The target is a short-chain dehydrogenase.

Target sequence, possibly a single domain: MDRYMPLTGIDLIPASLLIDTQAPLDVLQATADYRIRTVTQVLENIAFRADIESDTVVLADFAKLLAIPLRDGCDLMDVIGRRLRAQAAK

Starting minibinder: MPRLFRRIDKIVADAESGKISANEGMRRLIKLDLMGSRKALLKFMLRKNLQENGVDEEEDEAVEAIS

A model of the two together, with the target as the first chain:
């Protein structure tokens, strides 16, 4: 596994945002948790509101607002998983 | 999490194609269940702690209780 892995939220080349795969595992986990937890809390906090006026442009932008931090969380969890499997194989 | 992103993409695609309204799309995005993603992350940390402490059996029970 390369030391730096690109975040996969946007397929732009070259990638400018990278995960340091050698960072401490607890830092990687906390970074992923913060992103997923923050999105979860926002959705739970606005779930009471009955109707949100929207159009397809606003909807697509909101989907990106959710997906970018969630994709970061997934990328971080993938790094964590690969490192734990590599440690177990030794 | 791959299912999650496919669901997000499907909600947007359905609204853009007219199968659902944009307001219905927003309601579905707000109702997304992210608990599975949080449980997966906690599962990784429980596995790591058990491996470092040399206790493999507790991992299965703790993971199932979270699931």
């Amino acid at each position: 596994m390369d030391r730096y892995m690109p975040l996969t939220g946007i397929d732009l080349i070259p990638a400018s945002l990278l995960i340091d795969t050698q960072a401490p595992l607890d830092v990687l986990q906390a970074t992923a948790d913060y992103r997923i937890r923050t999105v979860t809390q926002v959705l739970e906090n606005i779930a009471f509101r009955a109707d949100i006026e929207s159009d397809t442009v606003v909807l697509a932008d909101f989907a990106k607002l959710l997906a970018i931090p969630l994709r970061d969380g997934c990328d971080l969890m993938d790094v964590i998983g690969r490192r734990l499997r590599a440690q177990a194989a030794k | 999490m791959p299912r999650l992103f496919r669901r997000i993409d499907k909600i947007v695609a359905d609204a853009e194609s007219g199968k659902i309204s944009a307001n219905e799309g927003m309601r579905r995005l707000i109702k997304l269940d992210l608990m599975g993603s949080r449980k997966a992350l906690l599962k990784f940390m429980l596995r790591k702690n058990l491996q470092e402490n040399g206790v493999d059996e507790e991992e299965d029970e703790a993971v199932e209780a979270i699931s």

All structures and binding effects described here are computed, not measured.

## Step 1: R38I and K48V

In the binder's second helix, Arg38 lies against target Ile36 and Arg37, and Lys48 against target Leu25. Do R38I and K48V together weaken predicted binding?

Yes, they weaken it, so the starting sequence remains the working design. Ile38 finds no steady partner, and Val48 meets target Gln29. The binder shifts, and its Leu34 leaves target Thr40 and Leu70. The shorter, branched side chains may lack the necessary reach, but neither edit can be blamed alone.

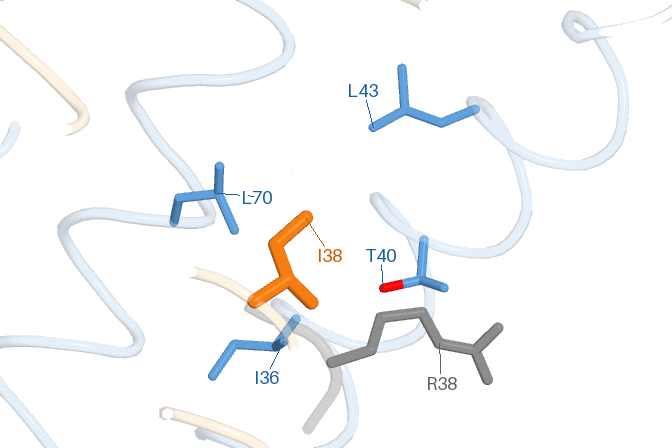
R38I near target Ile36, Thr40, Leu43 and Leu70 (blue), with the old side chain (gray) overlaid on the pose of the new one (orange). In every panel, a dashed line is a polar contact in that particular model; the description keeps to bonds found in a majority of the models.

## Step 2: G25W

Binder Gly25, in the second helix, only grazes target Leu59. Is the G25W variant expected to outperform the working design at binding?

No, it is predicted to underperform badly, and glycine stays. The variant cannot be placed reliably on the target. Glycine has no side chain, so a likely explanation is that this spot lacks room for a large ring.

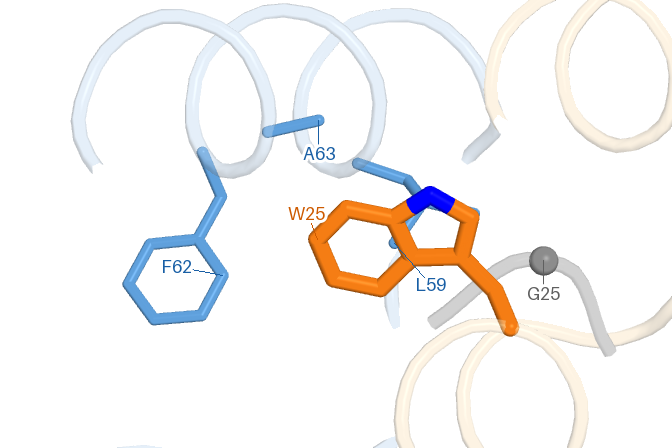
G25W beside target Leu59, Phe62 and Ala63.

## Step 3: F44L

Farther along that helix, binder Phe44 rests on target Met77, Ile80, Gly81 and Leu84. What would you predict for target engagement after F44L?

Much stronger engagement is predicted, and F44L joins the working design. Leu44 keeps the contacts with target Met77 and Ile80, while binder Lys48 gains a salt bridge to target Asp26. Although leucine touches less of the patch, its smaller hydrophobic side chain may let the helix settle more comfortably.

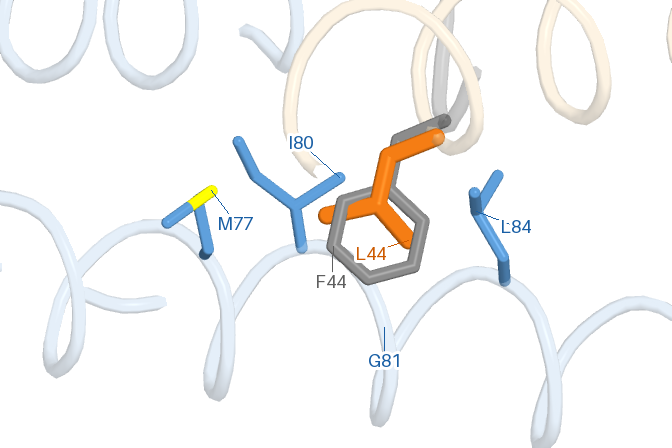
F44L with target Met77, Ile80, Gly81 and Leu84.

## Step 4: F5W

Phe5, in the binder's first helix, nestles against target Ala67, Leu70, Arg71 and Cys74. Does F5W make this a weaker binder in the model?

Yes, far weaker by prediction, so phenylalanine is retained. No dependable bound arrangement emerges, leaving no new contacts to inspect. Tryptophan is also aromatic, but its larger double ring may fit this patch poorly.

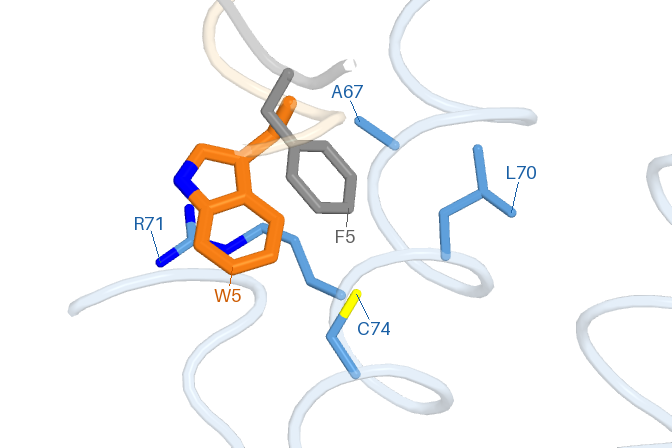
F5W among target Ala67, Leu70, Arg71 and Cys74.

## Step 5: L34M

Midway along the second helix, binder Leu34 contacts target Val39, Thr40, Leu43 and Leu70. Does the L34M variant beat the working design in computed binding?

No, it falls short and is set aside. Met34 touches target Leu43 and Ala47 in a shifted pose. Contacts form with target Leu66, and binder Ser37 hydrogen-bonds to target Thr40, but binder Ile8, Ser37 and Leu41 each lose a packing partner. Branched leucine may suit this surface better than flexible, unbranched methionine.

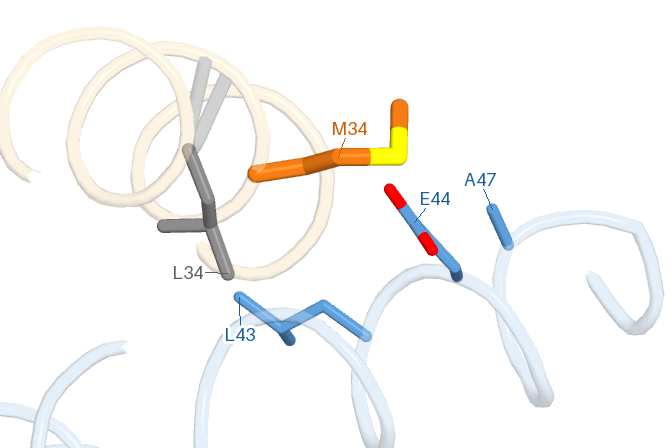
L34M near target Leu43, Glu44 and Ala47, with the old binder overlaid on the new pose.

## Step 6: A40M

Binder Ala40, also in the second helix, just brushes target Met77. How should A40M affect engagement?

Engagement is predicted to be much stronger, and the working design now carries F44L and A40M. Met40 reaches target Ile36, Leu70, Gly73, Cys74 and Met77. The binder repositions: its Ile30 gains target Leu43, its Asp33 gains target Leu70, and its Leu34 trades target Val39 and Thr40 for Glu44. The long side chain probably fills a largely hydrophobic space that alanine leaves empty.

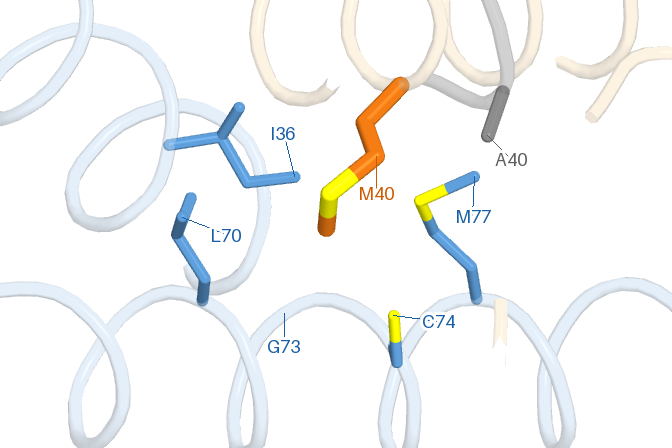
A40M among target Ile36, Leu70, Gly73, Cys74 and Met77, with the old binder overlaid on the new pose.

## Step 7: F5W and N23S

Binder Phe5 still sits on target Ala67, Leu70, Arg71 and Cys74. Binder Asn23, early in the second helix, hydrogen-bonds to target Glu53 and the Ser54 backbone. Does combining F5W with N23S weaken predicted binding?

Yes, greatly, and neither edit is kept. Trp5 retains only target Arg71 and Cys74, while Ser23 bonds to the target backbone at Ile52 and Ser54. Poorer hydrophobic packing and the missing Glu53 bond could both matter. F5W already fares badly alone, but the effect of N23S is not isolated.

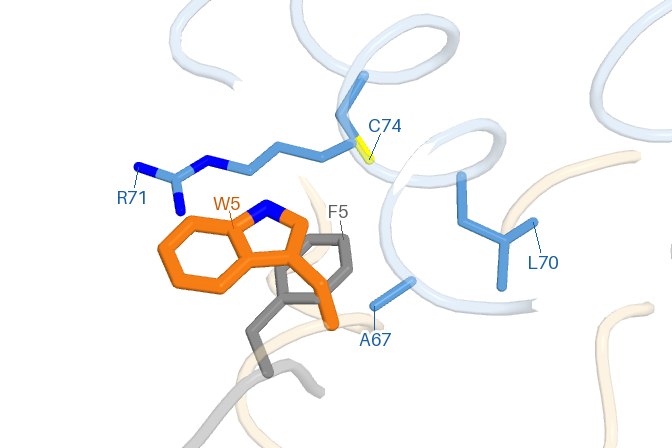
F5W in the paired variant, with target Ala67, Leu70, Arg71 and Cys74.

## Step 8: G25Y

Binder Gly25 still makes only glancing contact with target Leu59. Should the G25Y variant outperform the working design?

No, its predicted binding is far worse, and the edit is dropped. As with tryptophan, the model finds no trustworthy placement. Both results suggest that bulky rings crowd either the interface or the binder's own fold, though they leave small replacements untested.

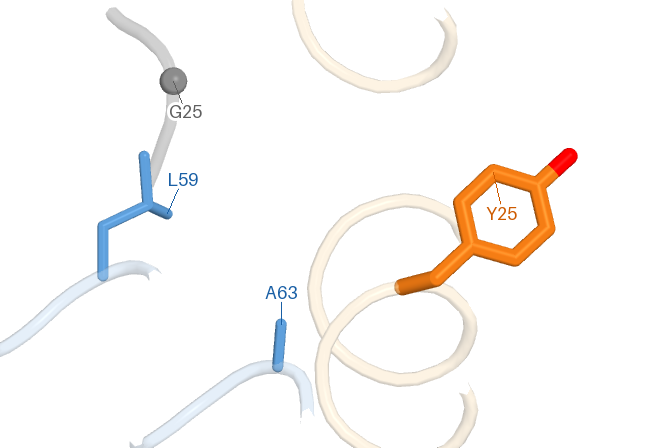
G25Y laid onto the earlier design's pose, beside target Leu59 and Ala63.

## Step 9: D33V

Asp33, in the binder's second helix, lies against target Leu66 and Leu70. What consequence do you expect from D33V?

Predicted engagement is about the same, so aspartate remains. Val33 touches target Leu43 and Leu66, while binder contacts with target Ser54 trade packing for hydrogen bonds. A nonpolar residue might seem better suited to a leucine-rich surface, and the contacts do not explain why it brings no gain.

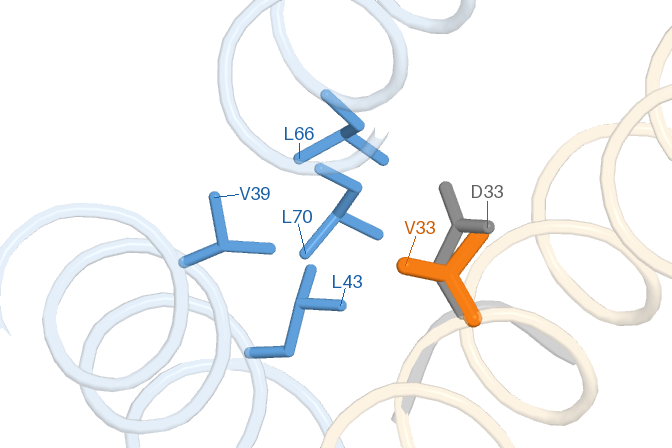
D33V with target Val39, Leu43, Leu66 and Leu70.

## Step 10: N23L

Binder Asn23 hydrogen-bonds to a target loop through Glu53 and the backbone of Ser54. Is N23L predicted to make the binder weaker?

Yes, much weaker in the model, and asparagine stays. Leu23 merely skims target Asp51, Ile52 and Ser54. The binder shifts, undoing the contacts that its Ile30, Asp33 and Leu34 gain with A40M. Leucine is close to asparagine in size, but its side chain cannot hydrogen-bond, which suggests that polar bonds here help position the helix.

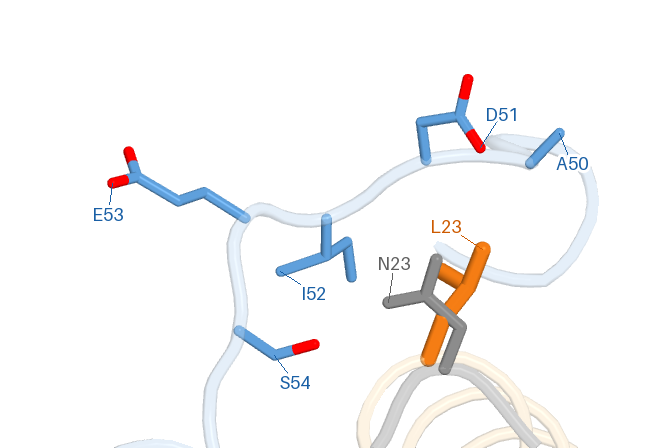
N23L beside the target stretch from Ala50 to Ser54.

## Step 11: V12W

In the first helix, binder Val12 touches target Ala60. Does the V12W variant outdo the working design in modelled binding?

No, it underperforms and is not carried forward. Trp12 keeps target Ala60 and adds Thr56 and Leu59, so the contacts alone do not account for the decline. Accommodating the ring may cost more than the extra packing returns.

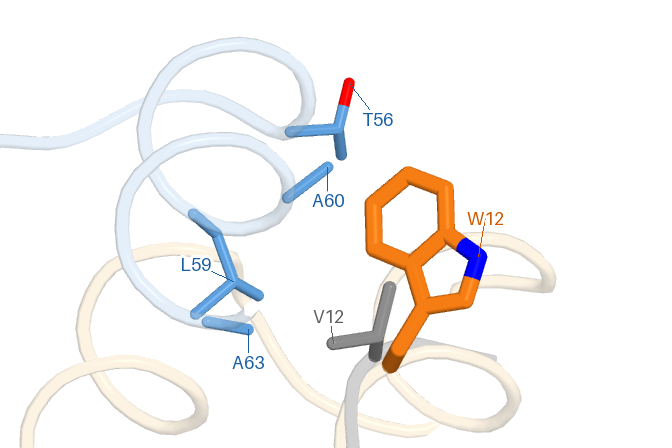
V12W with target Thr56, Leu59, Ala60 and Ala63.

## Step 12: S37E

Binder Ser37, in the second helix, forms a hydrogen bond with target Thr40. What is S37E likely to do to engagement?

Weaker engagement is predicted, so serine is kept. Glu37 loses the bond and has only faint contact with target Cys74 and Met77. Nearby packing rearranges, with binder Met26 leaving target Ile52 and binder Ile30 leaving target Leu43. A long, charged side chain probably suits these mostly nonpolar surroundings less well than a small hydroxyl group.

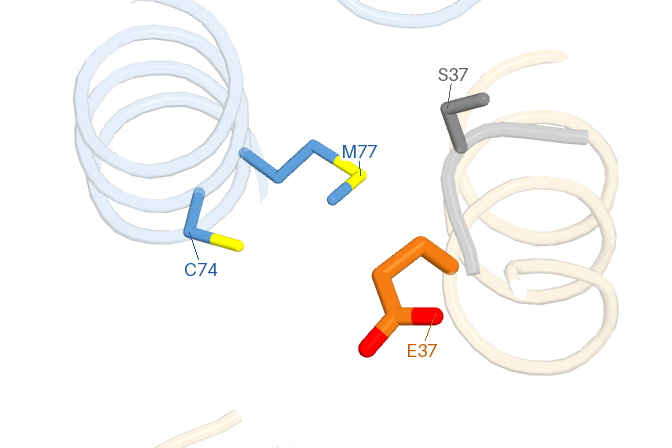
S37E near target Cys74 and Met77, with the old binder overlaid on the new pose.

## Step 13: E16R

Glu16, in the binder's first helix, scarcely reaches target Thr56 and Ala60. Does reversing its charge with E16R weaken binding?

No, predicted binding is essentially unchanged, and the working design keeps glutamate. Arg16 makes the same marginal contacts. Both target neighbors are uncharged, and the position seems too peripheral for the reversal to matter.

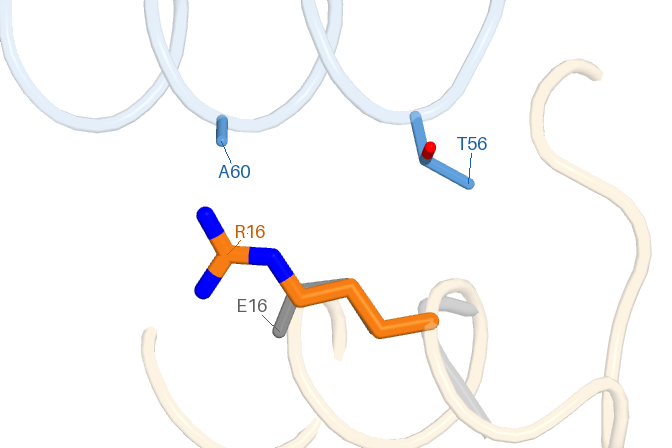
E16R near target Thr56 and Ala60.

## Step 14: Q51V

Late in the second helix, binder Gln51 leans on target Leu25 and Leu84 and hydrogen-bonds to target Gln29. Would the Q51V variant outperform the working design?

No, the two are predicted to perform alike, and glutamine remains. Val51 keeps both leucine contacts but loses the bond, while the backbone of binder Leu44 gains one to target Gln29. That exchange may compensate, or the original bond may contribute little.

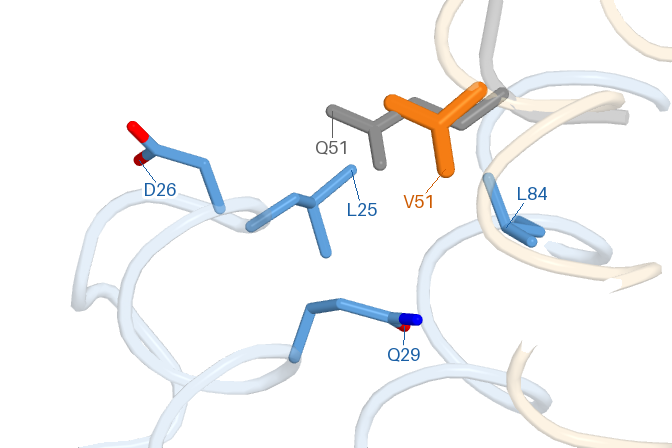
Q51V with target Leu25, Asp26, Gln29 and Leu84.

## Step 15: L41I

Binder Leu41, in the second helix, presses against target Ile36, Arg37 and Thr40. How do you expect engagement to respond to L41I?

The prediction shows no real change, so leucine stays. Ile41 holds on to target Ile36 and Arg37 but gives up Thr40. This site apparently tolerates different branching when size and hydrophobicity are preserved.

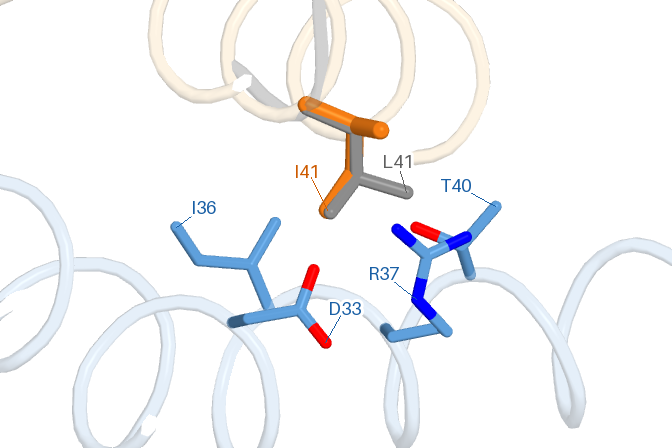
L41I with target Asp33, Ile36, Arg37 and Thr40.

## Step 16: R47F and D60L

Binder Arg47, in the second helix, contacts target Ile80, Gly81 and Leu84, bonds to the target's Met77 backbone, and sits near the like-charged target Arg85. Binder Asp60, in the third helix, forms a salt bridge with that arginine. Do R47F and D60L together make a weaker binder?

No, a stronger one is predicted, and both edits are kept. Phe47 covers target Met77, Ile80, Gly81 and Leu84, and Leu60 rests on target Leu84 and Arg85. Added hydrophobic packing and relief of charge repulsion may outweigh the lost polar bonds, although neither edit can be credited separately.

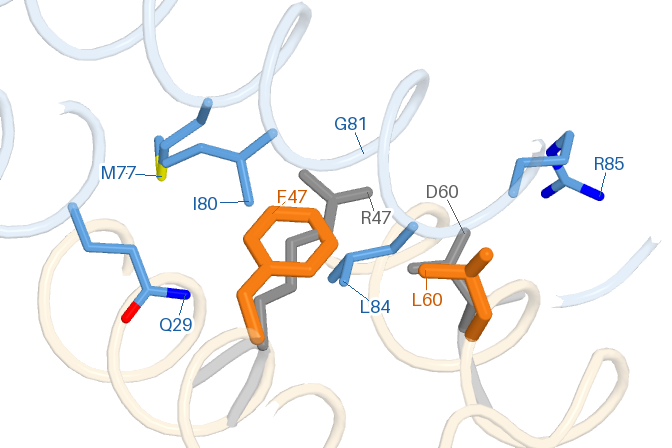
R47F and D60L with target Met77, Ile80, Gly81, Leu84 and Arg85.

## What this target wants

The best design of the series carries A40M, F44L, R47F and D60L. It ranks far above the start in predicted binding, and its interface is modelled with confidence.

Final sequence: MPRLFRRIDKIVADAESGKISANEGMRRLIKLDLMGSRKMLLKLMLFKNLQENGVDEEELEAVEAIS

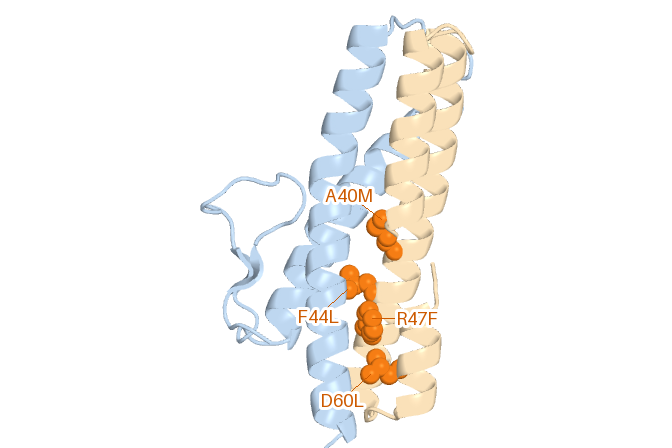
The whole final complex, with the target pale blue, the binder pale orange and side chains that differ from the start as orange spheres.

The predictions favor a mostly hydrophobic face along the binder's second helix, with each side chain sized to its site. The clearest preferences are methionine over alanine at position 40, reaching between target Ile36 and Met77, and leucine over phenylalanine at 44. Binder Phe47 and Leu60 are favored as a pair around target Leu84. Binder Met26, Leu29 and Ile30 cover further nonpolar surface, though no edit tests them.

The predictions also favor keeping binder Phe5, Val12 and Leu34 for packing, Asn23 for hydrogen bonding to the target loop at Ser54, and Ser37 for bonding to target Thr40. Binder Arg38, which ends up in a salt bridge with target Glu44, and binder Lys48 are together preferred to shorter nonpolar replacements. Binder positions 16, 33, 41 and 51 tolerate the edits tried, without benefit.

They argue against large rings at binder position 25, tryptophan at 5 or 12, leucine at 23, methionine at 34 and glutamate at 37. Extra bulk appears to help only where there is space for it to fill.